Biochemist: The target is a bacterial BrnT family toxin.

Target sequence: MEFEWDDDKSEACLRQRGFDFAYATQVFFDPGRTVLPDDRMIYGEVRYQVYGTVTGRLFVVVFTQRGGRFRIISARKANQREVKRYGRLQN

Starting minibinder: RRRRSEMTIAEAMAAFRAMSKAEREAFTQAQPPEERDKALDFLELLEQDDDAEAAERVVESGRSGLTREELDRMLDHFEEFLRRLAQ

Predicted complex (target, then binder):
Amino acid sequence: MEFEWDDDKSEACLRQRGFDFAYATQVFFDPGRTVLPDDRMIYGEVRYQVYGTVTGRLFVVVFTQRGGRFRIISARKANQREVKRYGRLQN
Amino acid sequence: RRRRSEMTIAEAMAAFRAMSKAEREAFTQAQPPEERDKALDFLELLEQDDDAEAAERVVESGRSGLTREELDRMLDHFEEFLRRLAQ
């Protein structure tokens, strides 16, 4: 898998949330991940949410596929409702 | 005394589209540190090309970084920020 993103967005995420988009790409390698279409689909570009565990915590990444790459649009920790629905227990 | 913002999501989306990248970043940096994560979630919500009703559905779906209360608080903060930009 190849990834791309807006560098300024990734840097803002790192400053405000304590992780960058490169770190968040690990969700794509979680075999228990859940991928859902983003309900706000737009013409010519389909967006998805992926829920995956990174180092024992559930993350949510919004992405789209462009030219054989996954473009990361945003990344955050999952909220409590999402953890209950998509999360897995941790040790 | 605080009062709830009069700014609608539709108005916030329109203002967001008129803002430069630097102005959008300035909004986040103007927030207290504990609010900046939610400010990012708020700006991401406004950046989507959905209409205001779709943004409401996203918040109410539980697949958003914002609760309804957090959205309303960010609308208040955004309105105040825009007022200061206009000075």

Structural biologist: The structures and binding effects here are all computed predictions, plausible estimates rather than measurements.

Biochemist: Does E60→D, in the binder's fourth helix, damage binding?

Structural biologist: It does; predicted binding suffers. Aspartate keeps the negative charge on a shorter side chain. Neither version can be placed reliably on the target, so there are no contacts to explain the drop. The starting design remains the template, the one each variant is built on.

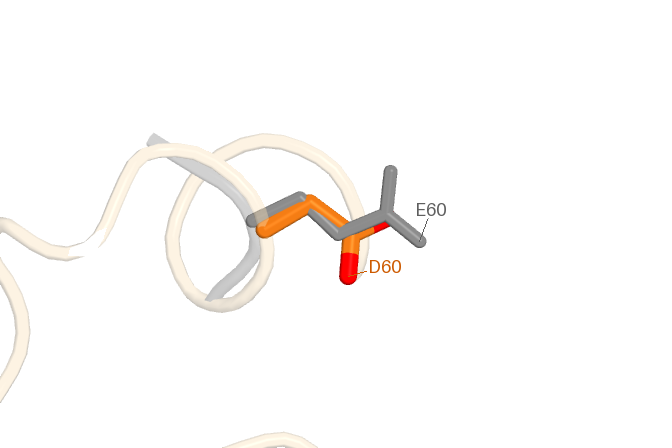
E60→D, with the old binder laid onto the new pose: old side chains are gray, new ones orange and target residues blue, though none is near enough to draw here. Throughout, dashed lines are the polar contacts of just the one model drawn; some don't hold up in repeat predictions, and the text doesn't count them.

Biochemist: Is E47→V, in the third helix, an improvement or a regression over the template?

Structural biologist: A predicted regression. The binding geometry is uncertain both before and after. Valine removes a charge and suits a helix less well than glutamate, but either explanation is conjecture. E47 stays.

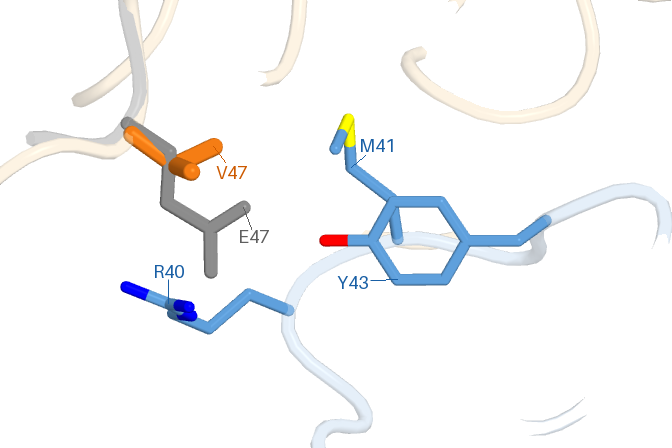
E47→V near target R40, M41 and Y43, with the old binder laid onto the new pose.

Biochemist: What's the verdict on D49→V, in the loop after that helix?

Structural biologist: Very favorable: much stronger predicted binding. The binder goes from having no dependable placement to a well-defined one. Yet V49 only grazes target R40 and M41, too little to explain the gain. Shedding the aspartate may matter more than acquiring valine. This variant becomes the template.

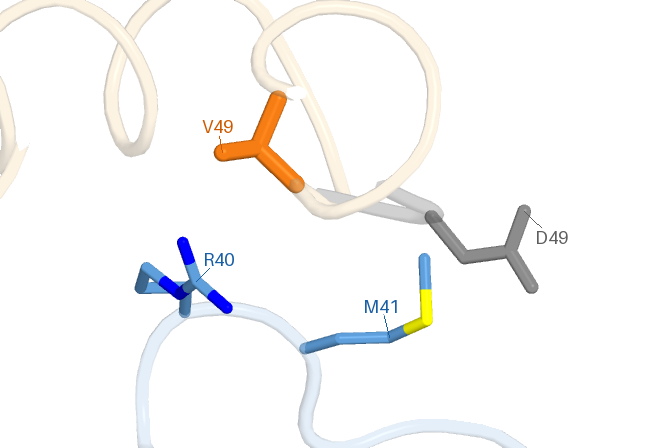
D49→V beside target R40 and M41, with the old binder laid onto the new pose.

Biochemist: Would E44→F, in the third helix, help or hurt the interaction?

Structural biologist: It is predicted to hurt badly. E44 forms a salt bridge with target R17 and rests against target S74. With phenylalanine, the binder no longer has a reliable placement. An aromatic ring cannot replace that charge pairing, which probably helps anchor the helix. E44 stays.

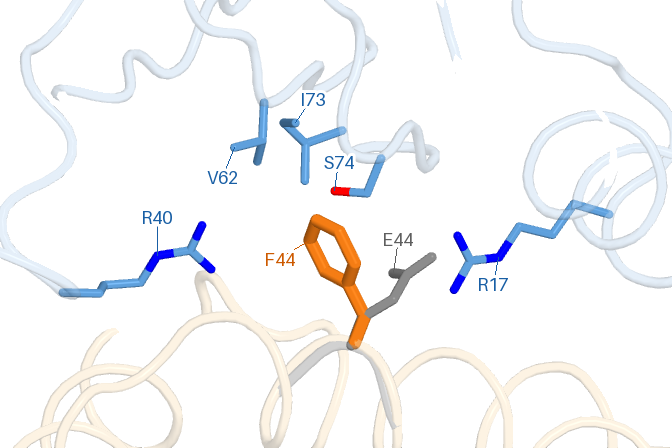
E44→F laid onto the earlier pose, among target R17, R40, V62, I73 and S74.

Biochemist: Does G62→Y, in the loop after the fourth helix, damage binding?

Structural biologist: It does; computed binding suffers greatly. The glycine backbone hydrogen-bonds to target N79. Tyrosine instead bonds to target R81 and lies against it and R85. Nearby binder residues gain contacts, but the distant K21 loses its salt bridge to target D6, while binder T28 and R36 leave target Q16. Fitting the ring seems to shift the whole binder. G62 stays.

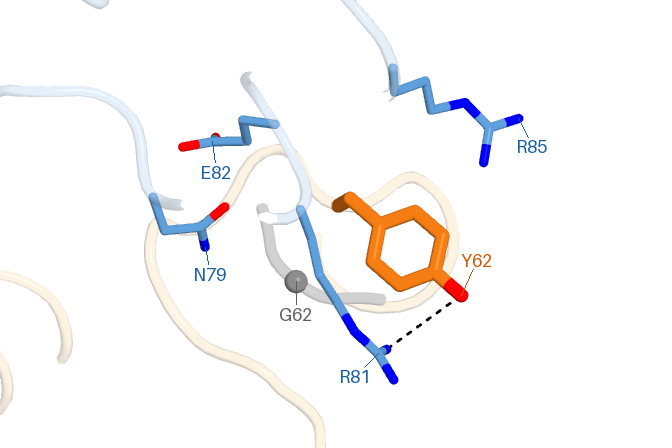
G62→Y with target N79, R81, E82 and R85.

Biochemist: Is S64→L, in the same loop, an improvement or a regression?

Structural biologist: A large predicted regression. S64 makes a backbone hydrogen bond to target N79, and the leucine variant has no trustworthy pose. A bulky, greasy side chain may be incompatible with the loop shape that presents this backbone. The template keeps serine.

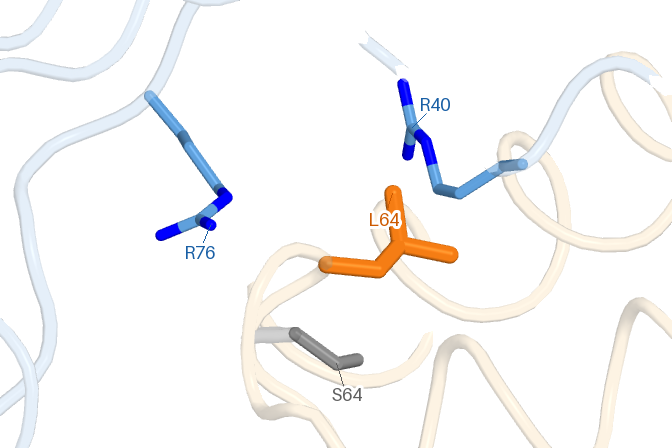
S64→L with target R40 and R76.

Biochemist: What's the verdict on Q48→R, at the end of the third helix, together with D50→P in the following loop?

Structural biologist: Very unfavorable: much weaker predicted binding. Q48 hydrogen-bonds to target R40 and S74, whereas arginine turns to target Q49 and brings its positive charge close to target R76. D50 pairs backbone to backbone with target R40. Proline, which has no amide hydrogen, loses that bond and simply leans on target R40 and I42. Binder R63 also loses its salt bridge to target D39. Either mutation could be responsible, and neither is kept.

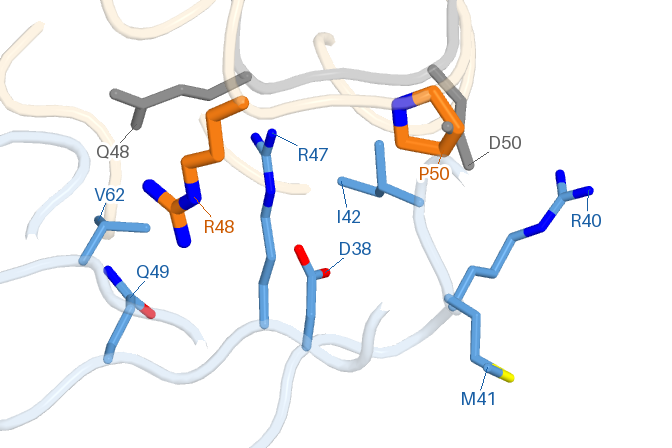
Q48→R and D50→P with target residues including R40, I42 and Q49.

Biochemist: Would D41→Q, in the third helix, combined with D50→S, help or hurt?

Structural biologist: Hurt, and by a lot in the prediction. D41 has a salt bridge to target R17, which glutamine trades for contact with target R76. Serine at 50 touches target I42 and Y43 but lacks the aspartate's hydrogen bonds to the backbone of target R40 and I42. Polar links go at both sites, so the blame cannot be divided. The template is unchanged.

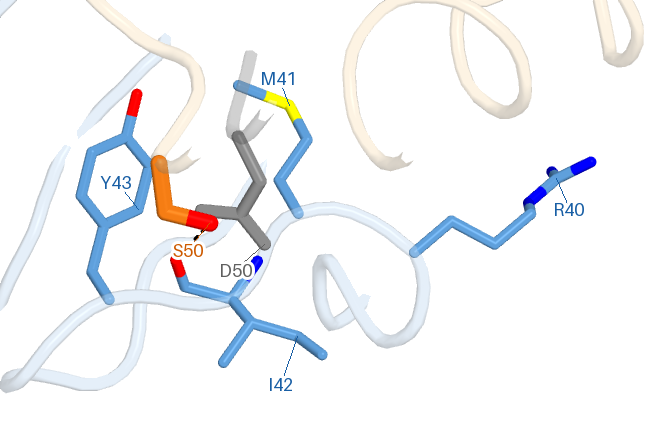
D50→S beside target R40, M41, I42 and Y43.

Biochemist: Does A54→L, in the fourth helix, damage binding?

Structural biologist: It does; modelled binding weakens. Alanine hardly reaches target R40, and leucine makes fuller contact with it. However, binder K21 loses target D6, and binder T28 and R36 lose target Q16. The added bulk may gain local packing at the cost of the overall fit. A54 stays.

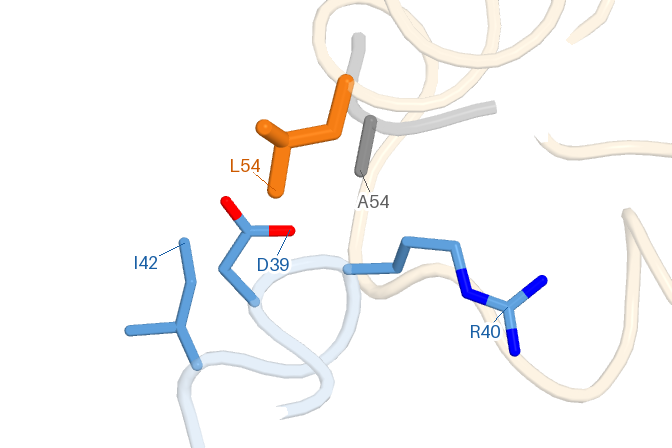
A54→L near target D39, R40 and I42.

Biochemist: Is Q48→S on its own an improvement or a regression?

Structural biologist: A predicted regression. Serine still hydrogen-bonds to target R40, but gives up the glutamine's packing there and its bond to target S74. New bonds from binder D50 and R63 to the target backbone do not compensate. Glutamine appears to offer enough reach without arginine's charge, and it stays.

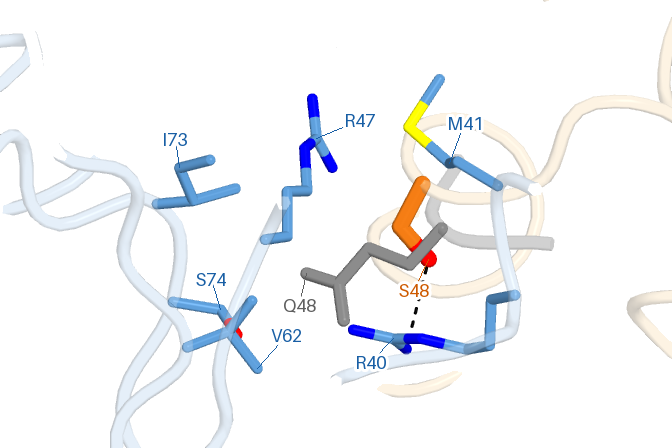
Q48→S with target residues including R40, I73 and S74.

Biochemist: What's the verdict on K21→Y, in the second helix?

Structural biologist: Unfavorable: weaker binding is expected. Lysine forms salt bridges with target D6 and D8, while tyrosine only brushes target D6 and K9. Some contacts appear elsewhere, but others go, including the bridge from binder D37 to target R17. This acidic patch of the target probably prefers a positive partner. K21 stays.

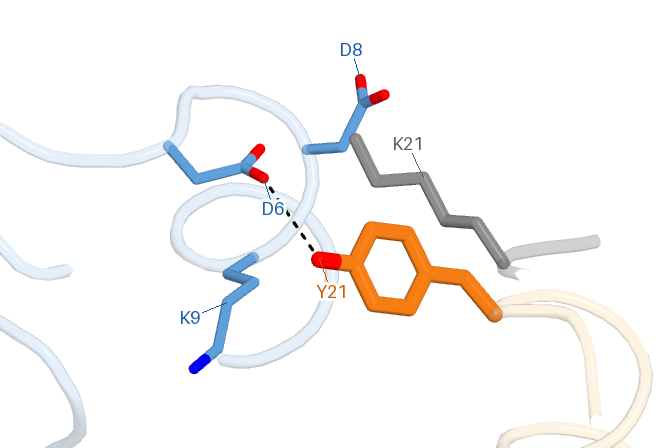
K21→Y near target D6, D8 and K9.

Biochemist: Would G62→A help or hurt?

Structural biologist: It is predicted to hurt. Alanine touches target R81 in place of the backbone bond to target N79, and the same distant contacts with target D6 and Q16 disappear as with tyrosine. Since even a methyl group has a cost, this loop position may need glycine's small size or backbone freedom. The template keeps it.

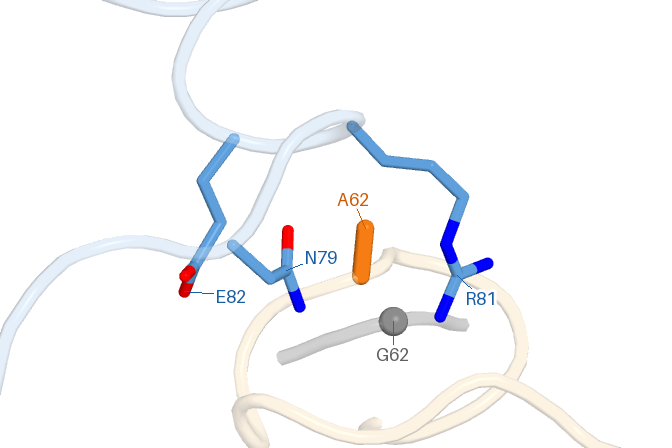
G62→A with target N79, R81 and E82.

Biochemist: Does R36→I, in the third helix, plus the loop mutation R63→K damage binding?

Structural biologist: It does; predicted binding falls sharply. In the template, R36 rests on target Q16, and R63 makes a salt bridge with target D39 and a hydrogen bond to target Q49. The variant cannot be placed with confidence. Lysine keeps the charge without arginine's broad hydrogen-bonding group, and isoleucine may disturb the helix, but the pair doesn't separate these effects. Both arginines stay.

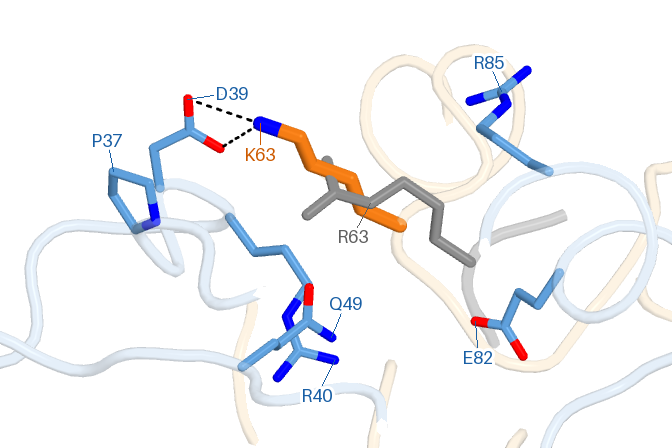
R63→K with target residues including P37, D39 and Q49.

Biochemist: Is V49→S with D50→Y, side by side in their loop, an improvement or a regression?

Structural biologist: A predicted improvement. Serine sits against target R40, which valine only skimmed. Tyrosine preserves the backbone pairing with target R40 and the packing on target Y43, though it drops the aspartate's contacts with target M41 and I42. Binder A54 now settles on target R40, and binder R63 reaches target L36 and the P37 backbone. An aromatic ring plausibly suits the target's tyrosine, but neither mutation can be credited alone. Both enter the template.

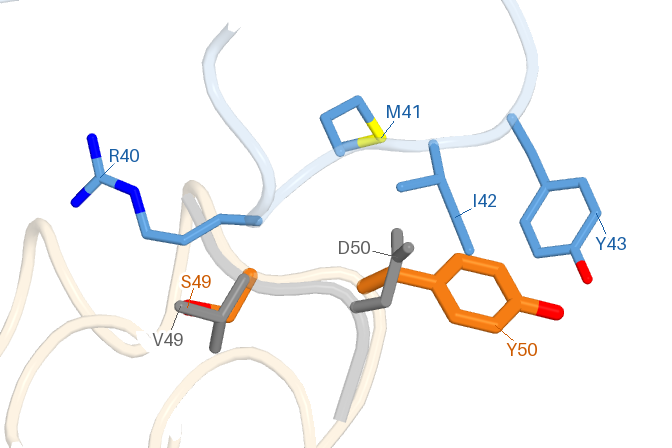
V49→S and D50→Y beside target R40, M41, I42 and Y43.

Biochemist: What's the verdict on D41→N?

Structural biologist: Favorable: stronger computed binding. The salt bridge to target R17 becomes a hydrogen bond from a neutral side chain of similar size. Binder R63 gains packing against target Y51 and Y86, while a few contacts lapse, including the bond from binder G62 to target N79. The local exchange doesn't obviously explain the gain; the binder may simply seat better overall. N41 is carried forward.

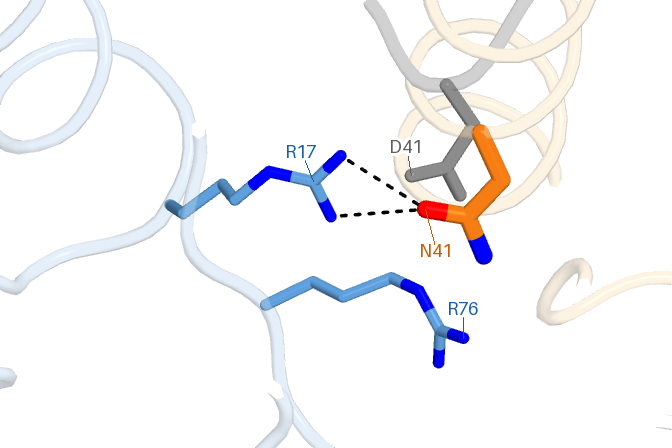
D41→N with target R17 and R76.

Biochemist: Would G65→Q, in the loop that carries R63, help or hurt?

Structural biologist: It is predicted to hurt severely. Glycine makes only glancing contact with target R76, N79 and E82. Glutamine adds a hydrogen bond to target R40 and a backbone bond to target N79. But binder S49 comes off target R40, and binder R63 loses target L36 and P37 and ends up near the like charge of target R85. The new bonds seem to come with a distorted loop. G65 stays.

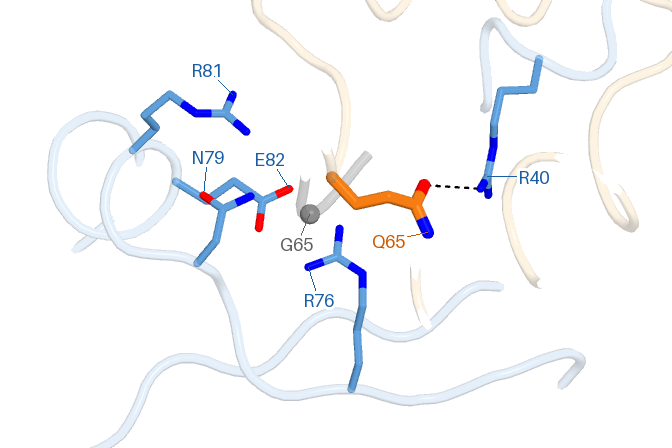
G65→Q among target R40, R76, N79, R81 and E82.

Biochemist: Does R63→M damage binding?

Structural biologist: It does; expected binding drops. Methionine keeps the packing on target L36 and the backbone bonds to target Q49 and R76. It loses the salt bridge to target D39, the side-chain hydrogen bonds to target P37 and Q49, and contact with target Y51 and Y86. It apparently imitates arginine's nonpolar stem but cannot stand in for the charged tip. R63 stays.

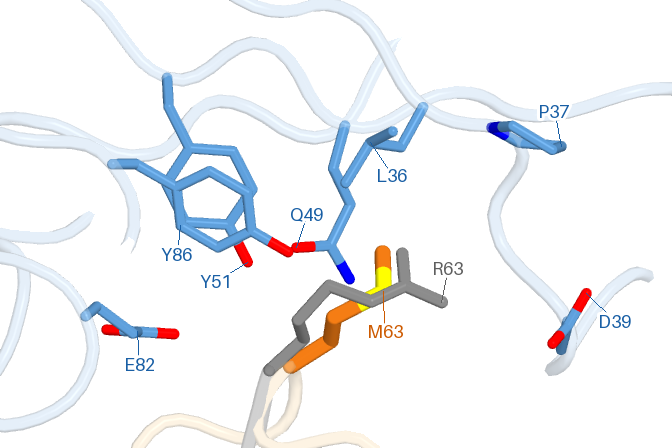
R63→M with target residues including L36, P37, D39, Q49, Y51 and Y86.

Biochemist: Is N41→Y an improvement or a regression?

Structural biologist: A large predicted regression. Asparagine hydrogen-bonds to target R17, and with tyrosine there is no longer a credible pose. The ring is probably too bulky for a site where short polar side chains fit. N41 stays.

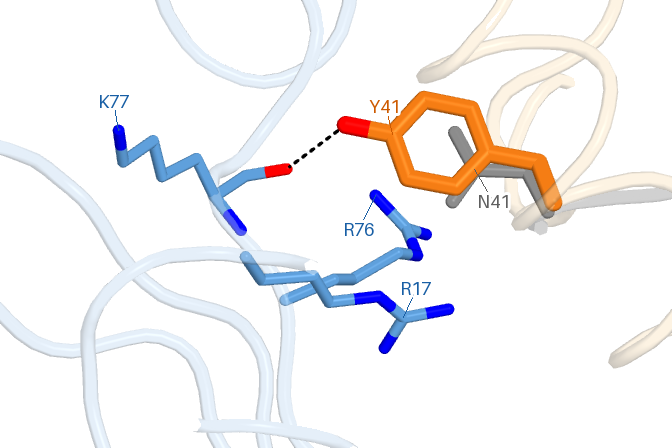
N41→Y with target R17, R76 and K77.

Biochemist: Which design comes out best overall?

Structural biologist: The one carrying D41→N, D49→S and D50→Y relative to the start. It is predicted to bind far better than the starting design, with a confidently modelled interface.

Its sequence: RRRRSEMTIAEAMAAFRAMSKAEREAFTQAQPPEERDKALNFLELLEQSYDAEAAERVVESGRSGLTREELDRMLDHFEEFLRRLAQ

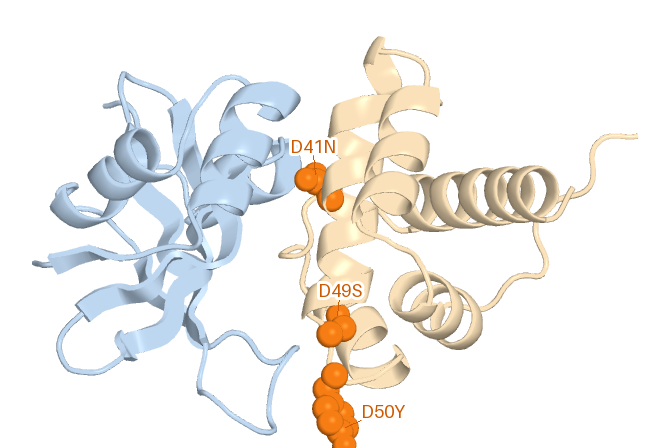
The whole final complex, with the target pale blue, the binder pale orange and the side chains that differ from the start as orange spheres.

Biochemist: So what does this target want from a binder?

Structural biologist: The predictions favor acidic side chains facing its basic ones: binder D37 and E44 at target R17, binder E25 at target R15, and binder E47 at target K9. Binder L40 adds packing against target Q16 and R17, and position 41 does best with a short, neutral hydrogen-bonding residue.

Target R40 is a second hub, surrounded by binder Q48, S49, A54 and V58. Here the predictions favor glutamine at 48, long enough to reach target S74 too, and an uncharged residue at 49. Position 50 should keep its backbone pairing with target R40 while packing on target Y43, as tyrosine does.

The third anchor is binder R63, where arginine combines a salt bridge to target D39, hydrogen bonds, and packing against target L36, Y51 and Y86.

The predictions argue against aromatic rings at binder positions 21, 41 and 44, leucine at 54 or 64, and replacing the glycines at 62 and 65. Several larger side chains gain a local contact while the modelled binding gets worse, so judge each mutation by what happens across the whole interface.